Biochemist: The target is a DUF4174 domain-containing protein from Jiulongibacter sediminis, possibly just one domain of it, and the binder is a nanobody.

Target sequence: MINFIIILLIMSIQDKVYELRDFEWKNRLVLIGGENLDMVENQALEFLKMSSKNNDRKLLIFQWNAQYQAFYEREKDYILKESNYKNDFEIRLYGLDGGVKDQREEMVSPQRIYDQIDSMPMRIRELRNKRN

Starting nanobody: QVQLQESGGGLVQAGDSLRLSCTTSGSTFDFFAIGWFRQAPGEEREFGASITRNGNTKYADSVKGRFTISRDNAKNTVYLQMNSLKAEDTAVYYCAATLMVRTTRPDRYRYWGQGTQVTVSS

Predicted starting complex, target first:
Amino acid sequence: MINFIIILLIMSIQDKVYELRDFEWKNRLVLIGGENLDMVENQALEFLKMSSKNNDRKLLIFQWNAQYQAFYEREKDYILKESNYKNDFEIRLYGLDGGVKDQREEMVSPQRIYDQIDSMPMRIRELRNKRN
Amino acid sequence: QVQLQESGGGLVQAGDSLRLSCTTSGSTFDFFAIGWFRQAPGEEREFGASITRNGNTKYADSVKGRFTISRDNAKNTVYLQMNSLKAEDTAVYYCAATLMVRTTRPDRYRYWGQGTQVTVSS
């Protein structure tokens, strides 16, 4: 009989593949992808430089380089199954409910994405709860 | 955007130690995971070791316990300390960078150094 510690260790050795629904009510997502690798990388780096703002909003950043990886304050390997991109560049914002809240085919400043998140009902509720 | 330069290779005797350095001139080094790969003549590139931005490491079984990877983000440098070198460690050693984490696959690394030769005589 394999004990629970051995099972967890085996699972941590293998890459776990996630689906978008695995993040519902846990994280907001920014997905960045496309064939223009420089734009994708530059956009991702802009967000990664803002780790405290990402963490405060439970925001994970994913790239579409064949398989997605999240870079988050705590180091975790997230491989996201979703891979449908059709453009040289695309950025999508997913809310906590798993819905697409924004989709663009050009780079966008992280602050504009943060402002959009801060206008969402669940974010306003989060900020109200912190104040209390 | 990231330029990598290896240094520290050379000719050593079996059993000796050698330290390789991988230095970058780019300002975004802190966000990248760094991997060391090696290639013997006629062989494909083989994963050796990797280190994430937060210092988490991974090693190939063939080097585990003998090689140690470390990083100094203030100096934009990753080190590979190679102890108890064997003739089969003879190869060109490459450092490589990726924004992806926990990967041993060469095709997942976007930026590569030019390589440094390590030769271990028996």

Where is the site?

Structural biologist: It spans a helical stretch of the target from L37 to K49, strand residues including Q63 and F71, and loops around D77. Nanobody numbering is sequential, not an antibody scheme. All structures and changes in binding here are computed, and none is confirmed by measurement.

Biochemist: What happens with L to V at position 99 and R to N at position 110?

Structural biologist: Predicted affinity decreases sharply. In the starting binder's CDR3, L99 rests against target E41, L45, L48 and Q63, while R110 forms salt bridges to D38 and E41 and hydrogen-bonds to the L37 backbone. The variant has no reliable pose. Valine is shorter and asparagine uncharged, so either could be responsible.

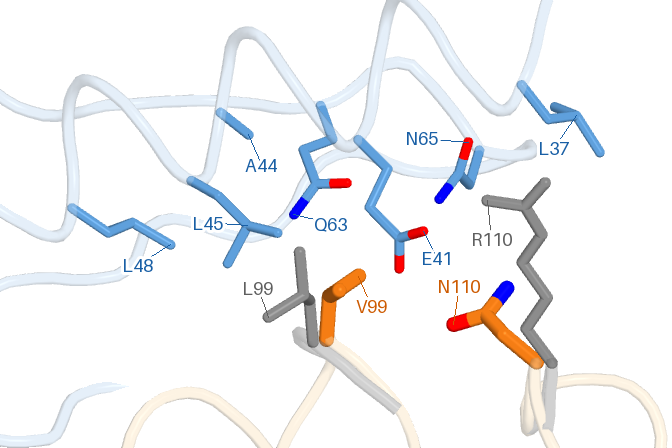
L to V at position 99 and R to N at position 110, overlaid on the earlier pose near target L37, E41 and L45, with old side chains gray, new ones orange and target residues blue. These views use one predicted model apiece and draw its polar contacts as dashes; only those that persist from model to model count as bonds in the text.

Biochemist: And R to A at position 53 with M to G at position 100?

Structural biologist: Predicted affinity increases, making this the current lead. Neither old residue has a steady contact. Now the pose shifts, with A53 in CDR2 grazing target R74 and G100 in CDR3 grazing Q63 and Y72. Shedding bulk may let the loops settle better.

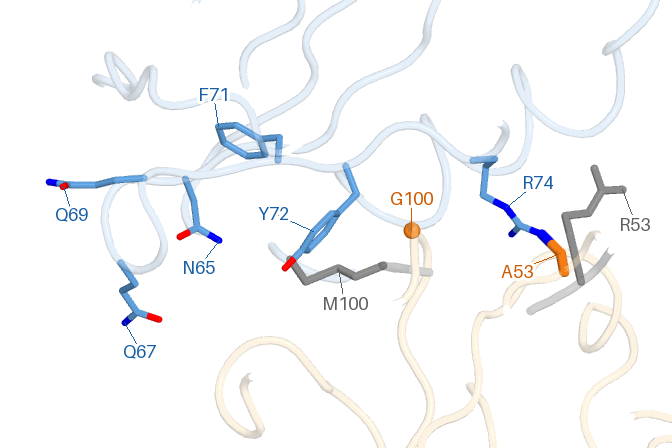
R to A at position 53 and M to G at position 100, near target F71, Y72 and R74.

Biochemist: Next come L to R at position 99 and V to K at position 101.

Structural biologist: There is a large decrease in predicted affinity, and no dependable pose. The lead's L99 also hydrogen-bonds to target Q63 through its backbone, while V101 brushes D77 and Y78. Although acids lie nearby, a charge probably sits badly against the target's leucines.

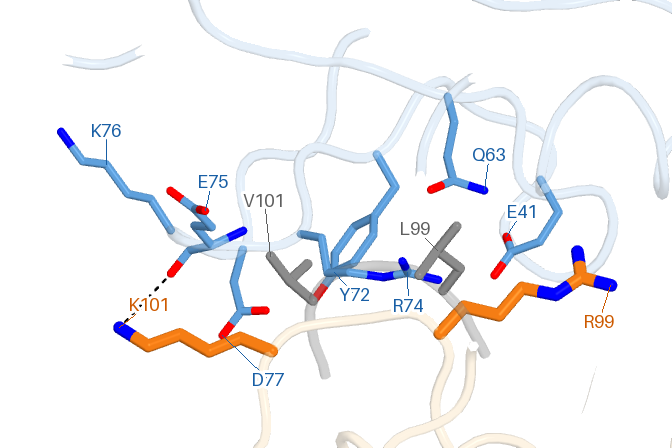
L to R at position 99 and V to K at position 101, near target E41, Q63 and D77.

Biochemist: What about D to R at position 30, F to Y at position 32 and R to V at position 102?

Structural biologist: Predicted affinity increases, and all three carry forward. In CDR1, Y32 keeps phenylalanine's packing on target E41 and adds a hydrogen bond to it, a plausible contributor. Position 30 trades a faint contact with R74 for one with Y72. V102 gives up arginine's salt bridge to D77, so that pairing seems dispensable. Binder Q1 also gains a hydrogen bond to target N42.

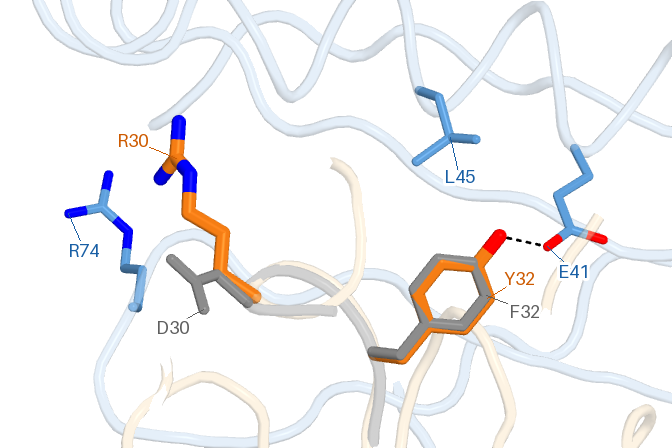
D to R at position 30 and F to Y at position 32, near target E41, L45 and R74.

Biochemist: How do L to E at position 99 and R to H at position 108 fare?

Structural biologist: Predicted affinity decreases greatly, with no trustworthy pose. In the current lead, L99 nestles against target E41, L45, L48 and F71, and R108 leans on Q67. Glutamate would put a negative charge beside E41 and nonpolar groups, a likely penalty.

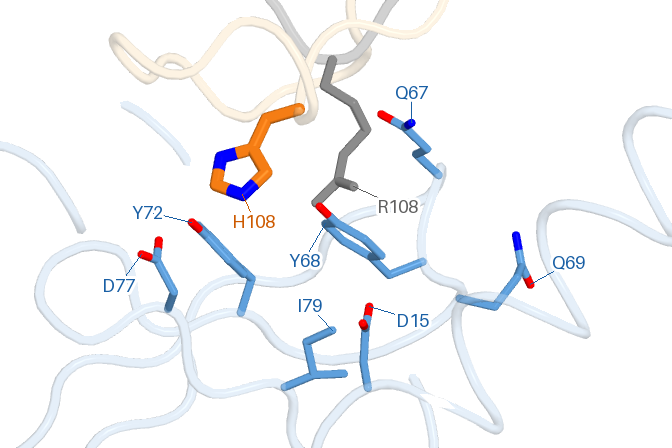
R to H at position 108, near target D15, Q67 and Q69.

Biochemist: Take F to L at position 31 and N to R at position 54.

Structural biologist: Predicted affinity decreases. F31 in CDR1 covers target L45, L48 and K49, whereas leucine misses K49. In CDR2, R54 keeps asparagine's hydrogen bond to the R74 backbone and adds packing on R74 and E75, and Y32 picks up L45. Those gains may not offset losing the broad ring.

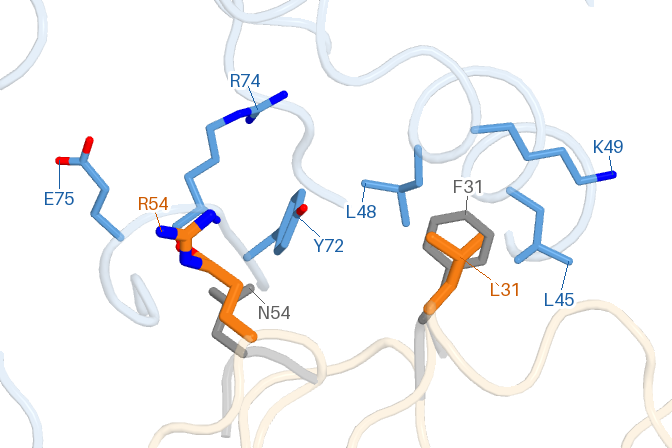
F to L at position 31 and N to R at position 54, near target L45, K49 and R74.

Biochemist: And N to F at position 54, L to I at position 99 and R to E at position 105?

Structural biologist: These decrease predicted affinity. F54 lies along target E73 to K76 but loses the bond to R74. I99 keeps its backbone bond to Q63, yet swaps L48 and F71 for Y72, suggesting that branching matters. In CDR3, E105 skims M11, where arginine has no steady partner.

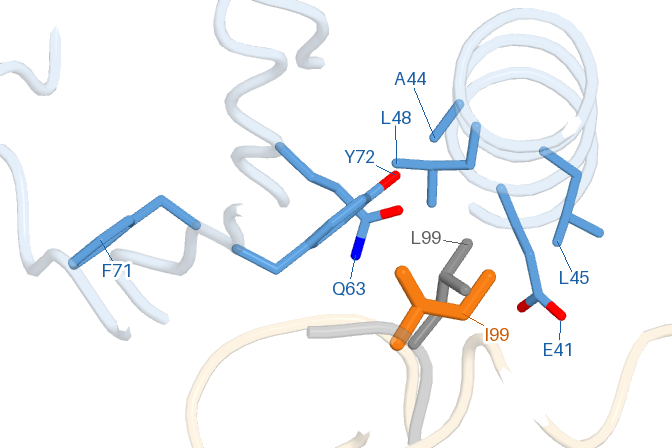
L to I at position 99, near target L45, L48, Q63 and F71.

Biochemist: What follows from Y to K at position 32 and L to N at position 99?

Structural biologist: A steep decrease in predicted affinity, with no convincing placement. Lysine could in principle pair with target E41, but lacks tyrosine's ring, and asparagine is probably too polar for the patch around L45 and L48.

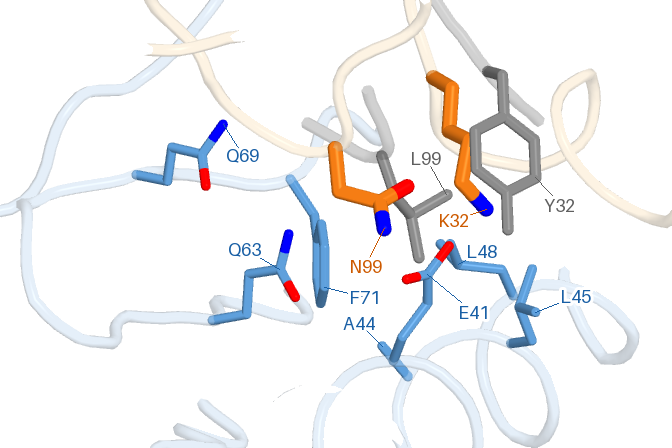
Y to K at position 32 and L to N at position 99, overlaid on the earlier pose near target E41, L45 and L48.

Biochemist: The next round has Y to S at position 32, V to A at position 102 and R to S at position 105.

Structural biologist: Predicted affinity decreases heavily, and the pose is unresolved. Of the old residues, only Y32 has steady contacts, so I suspect that replacement. Serine keeps a hydroxyl but is probably too short to reach target E41.

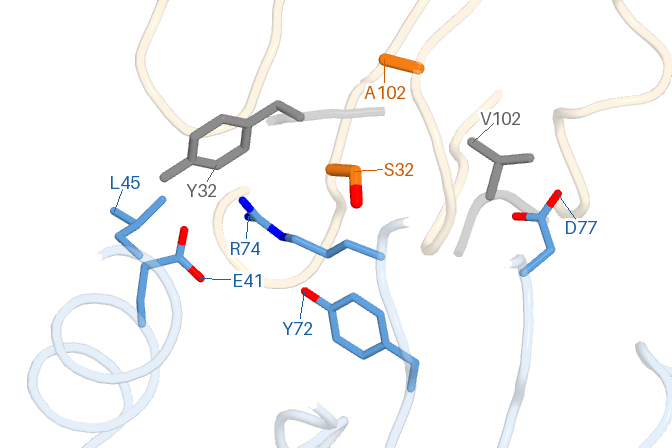
Y to S at position 32 and V to A at position 102, near target E41, L45 and D77.

Biochemist: How about F to V at position 31 with Y to F at position 111?

Structural biologist: The decrease in predicted affinity is large, and no credible pose emerges. Valine offers less surface to target L45, L48 and K49. In CDR3, Y111 packs against E41 and hydrogen-bonds to it, and phenylalanine lacks the hydroxyl. Either loss could matter.

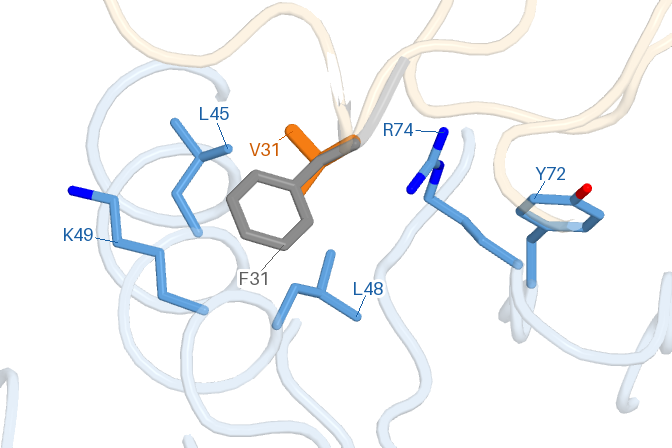
F to V at position 31, near target L45, L48 and K49.

Biochemist: And F to M at position 31, A to I at position 53 and D to T at position 107?

Structural biologist: Predicted affinity decreases markedly. M31 retains phenylalanine's partners, but binder T28 loses target L45. A53 fits against Y72, whereas I53 only grazes E73, perhaps being too bulky. Position 107 in CDR3 brushes Q67 either way. These modest changes don't fully explain so large a drop.

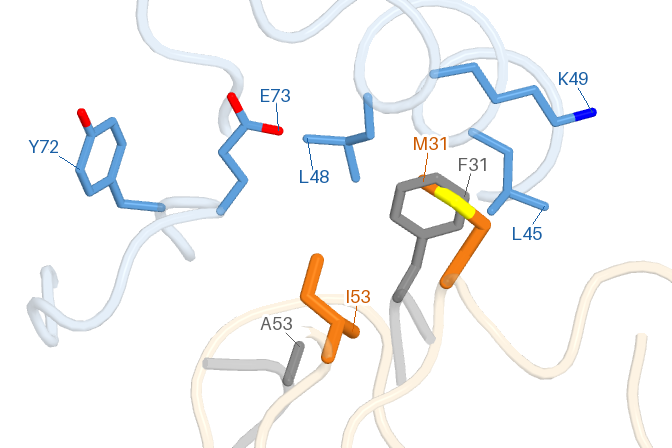
F to M at position 31 and A to I at position 53, near target L45, Y72 and E73.

Biochemist: What do G to L at position 100 and R to P at position 110 do?

Structural biologist: They decrease predicted affinity. The pose shifts: L100 presses on target Q63, where glycine skims A70 and F71, and binder V101 exchanges I79 for Y72. P110 just brushes E41, forfeiting arginine's salt bridges and its hold on L37, which seems the likelier cost.

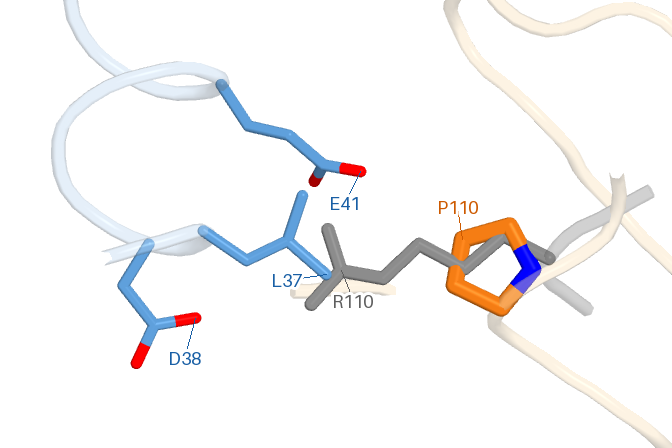
R to P at position 110, near target L37, D38 and E41.

Biochemist: Consider N to L at position 54, R to Y at position 105 and Y to E at position 111.

Structural biologist: Predicted affinity decreases. L54 exchanges the hydrogen bond to target R74 for packing along R74 to K76, and Y105 makes only a glancing contact with I7. E111 loses tyrosine's hold on E41, perhaps through like-charge repulsion, and binder R110 loses its bond to L37.

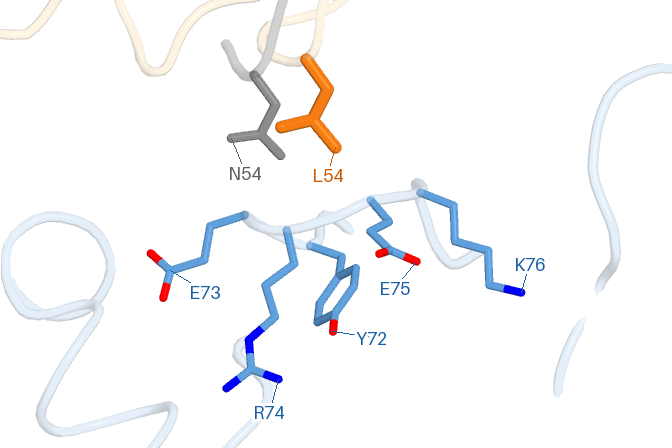
N to L at position 54, near target R74, E75 and K76.

Biochemist: What of L to K at position 99 and V to M at position 101?

Structural biologist: Predicted affinity decreases steeply, leaving no reliable pose. Lysine brings charge to leucine's largely nonpolar seat, as arginine and glutamate do. Methionine may also fit poorly where the compact V101 meets target D77 and I79.

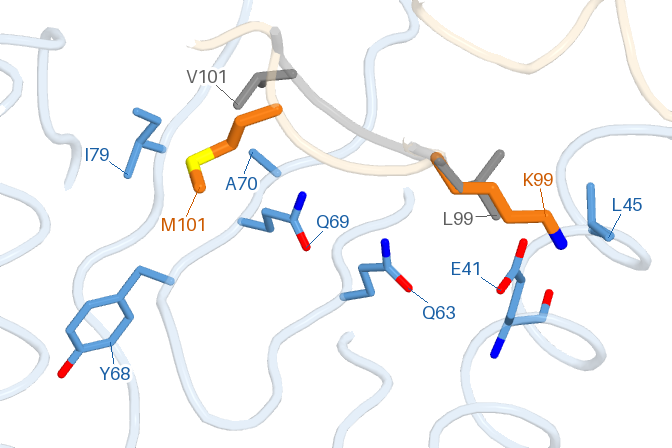
L to K at position 99 and V to M at position 101, overlaid on the earlier pose near target E41, L45 and I79.

Biochemist: And R to W at position 30 with F to Q at position 31?

Structural biologist: Again predicted affinity decreases greatly, and the binder cannot be placed with confidence. R30 hardly reaches target Y72, so the stronger suspect is polar glutamine replacing the ring over L45 and L48, though tryptophan's bulk could contribute.

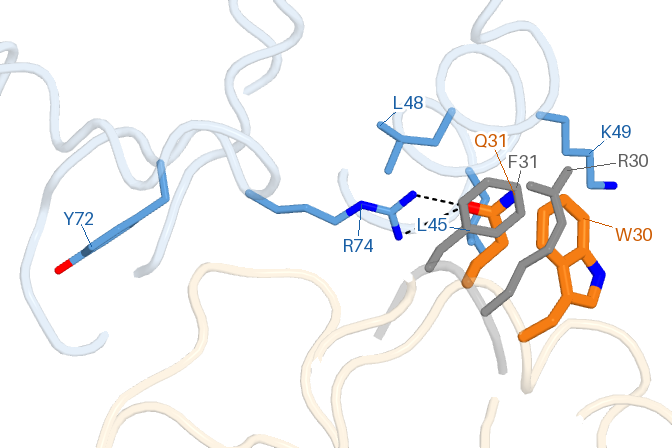
R to W at position 30 and F to Q at position 31, near target L45, L48 and Y72.

Biochemist: What comes of T to V at position 103 and Y to F at position 109?

Structural biologist: An increase in predicted affinity, so this becomes the current lead. Neither CDR3 position touches the target steadily before or after, and binder Q1 loses its bond to target N42, so the contacts don't explain the gain. Both replacements remove a hydroxyl, which might alter the loop's preferred shape.

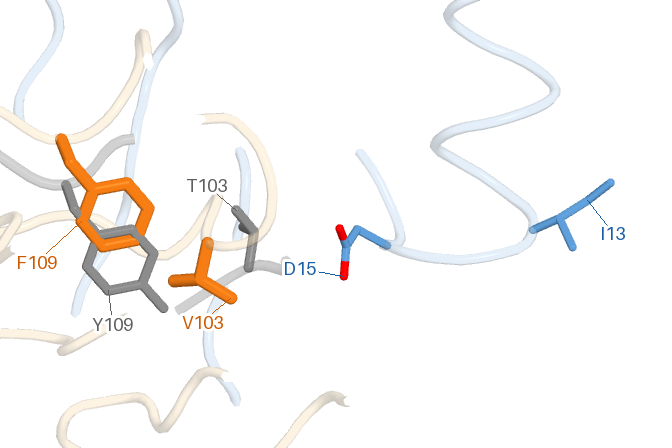
T to V at position 103 and Y to F at position 109, with target I13 and D15.

Biochemist: And N to I at position 54, L to I at position 99 and Y to R at position 111?

Structural biologist: Predicted affinity decreases sharply. In this lead N54 hydrogen-bonds to target D77, whereas I54 only packs against K76 and D77. I99 gains F71 but loses L45 and the backbone bond to Q63. R111 forms salt bridges to D38 and E41, but binder R110 loses its bond to L37. The new charge pairs apparently cannot make up for those losses.

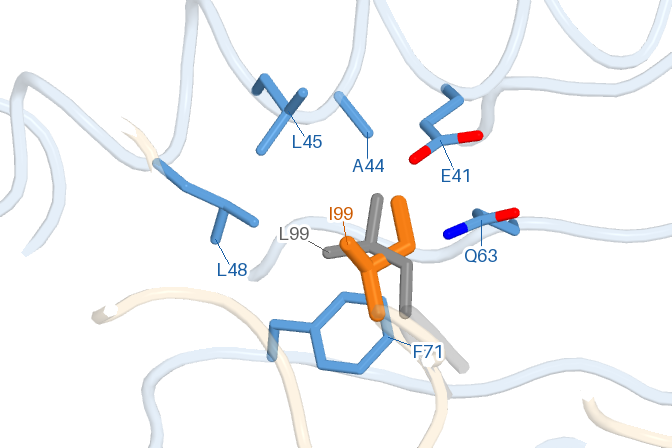
L to I at position 99, near target E41, L45, Q63 and F71.

Biochemist: Which design is best overall?

Structural biologist: The one carrying R30, Y32, A53, G100, V102, V103 and F109. Its predicted affinity is far above the start's, with moderate confidence in the interface.

Final nanobody: QVQLQESGGGLVQAGDSLRLSCTTSGSTFRFYAIGWFRQAPGEEREFGASITANGNTKYADSVKGRFTISRDNAKNTVYLQMNSLKAEDTAVYYCAATLGVVVTRPDRFRYWGQGTQVTVSS

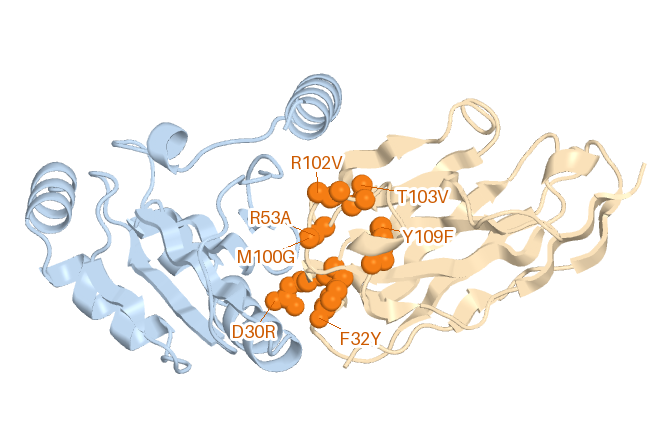
The whole final complex, with the target pale blue, the binder pale orange and side chains that differ from the start as orange spheres.

Biochemist: So what does this target want from a binder?

Structural biologist: Replacements always come in groups here, so individual roles are inferred. The predictions favor hydrophobic cover around target L45, from binder F31 and L99, with F31 also reaching L48, K49 and F71. They favor hydrogen bonds to target E41 from Y32 and Y111, and an arginine at 110 that pairs with D38 and E41 and binds the L37 backbone.

Small residues seem to suit positions 53 and 100, where alanine meets target F71 and glycine's backbone bonds to Q69. Target D77 takes hydrogen bonds from the binder's compact, polar T52, N54 and N56, while V101 and V102 cover target I79, and binder K58 pairs with target D15.

The predictions argue against charged, polar or beta-branched residues at 99, losing the rings at 31 and 32, bulkier side chains at 54, and trading away R110 or Y111, even for new salt bridges.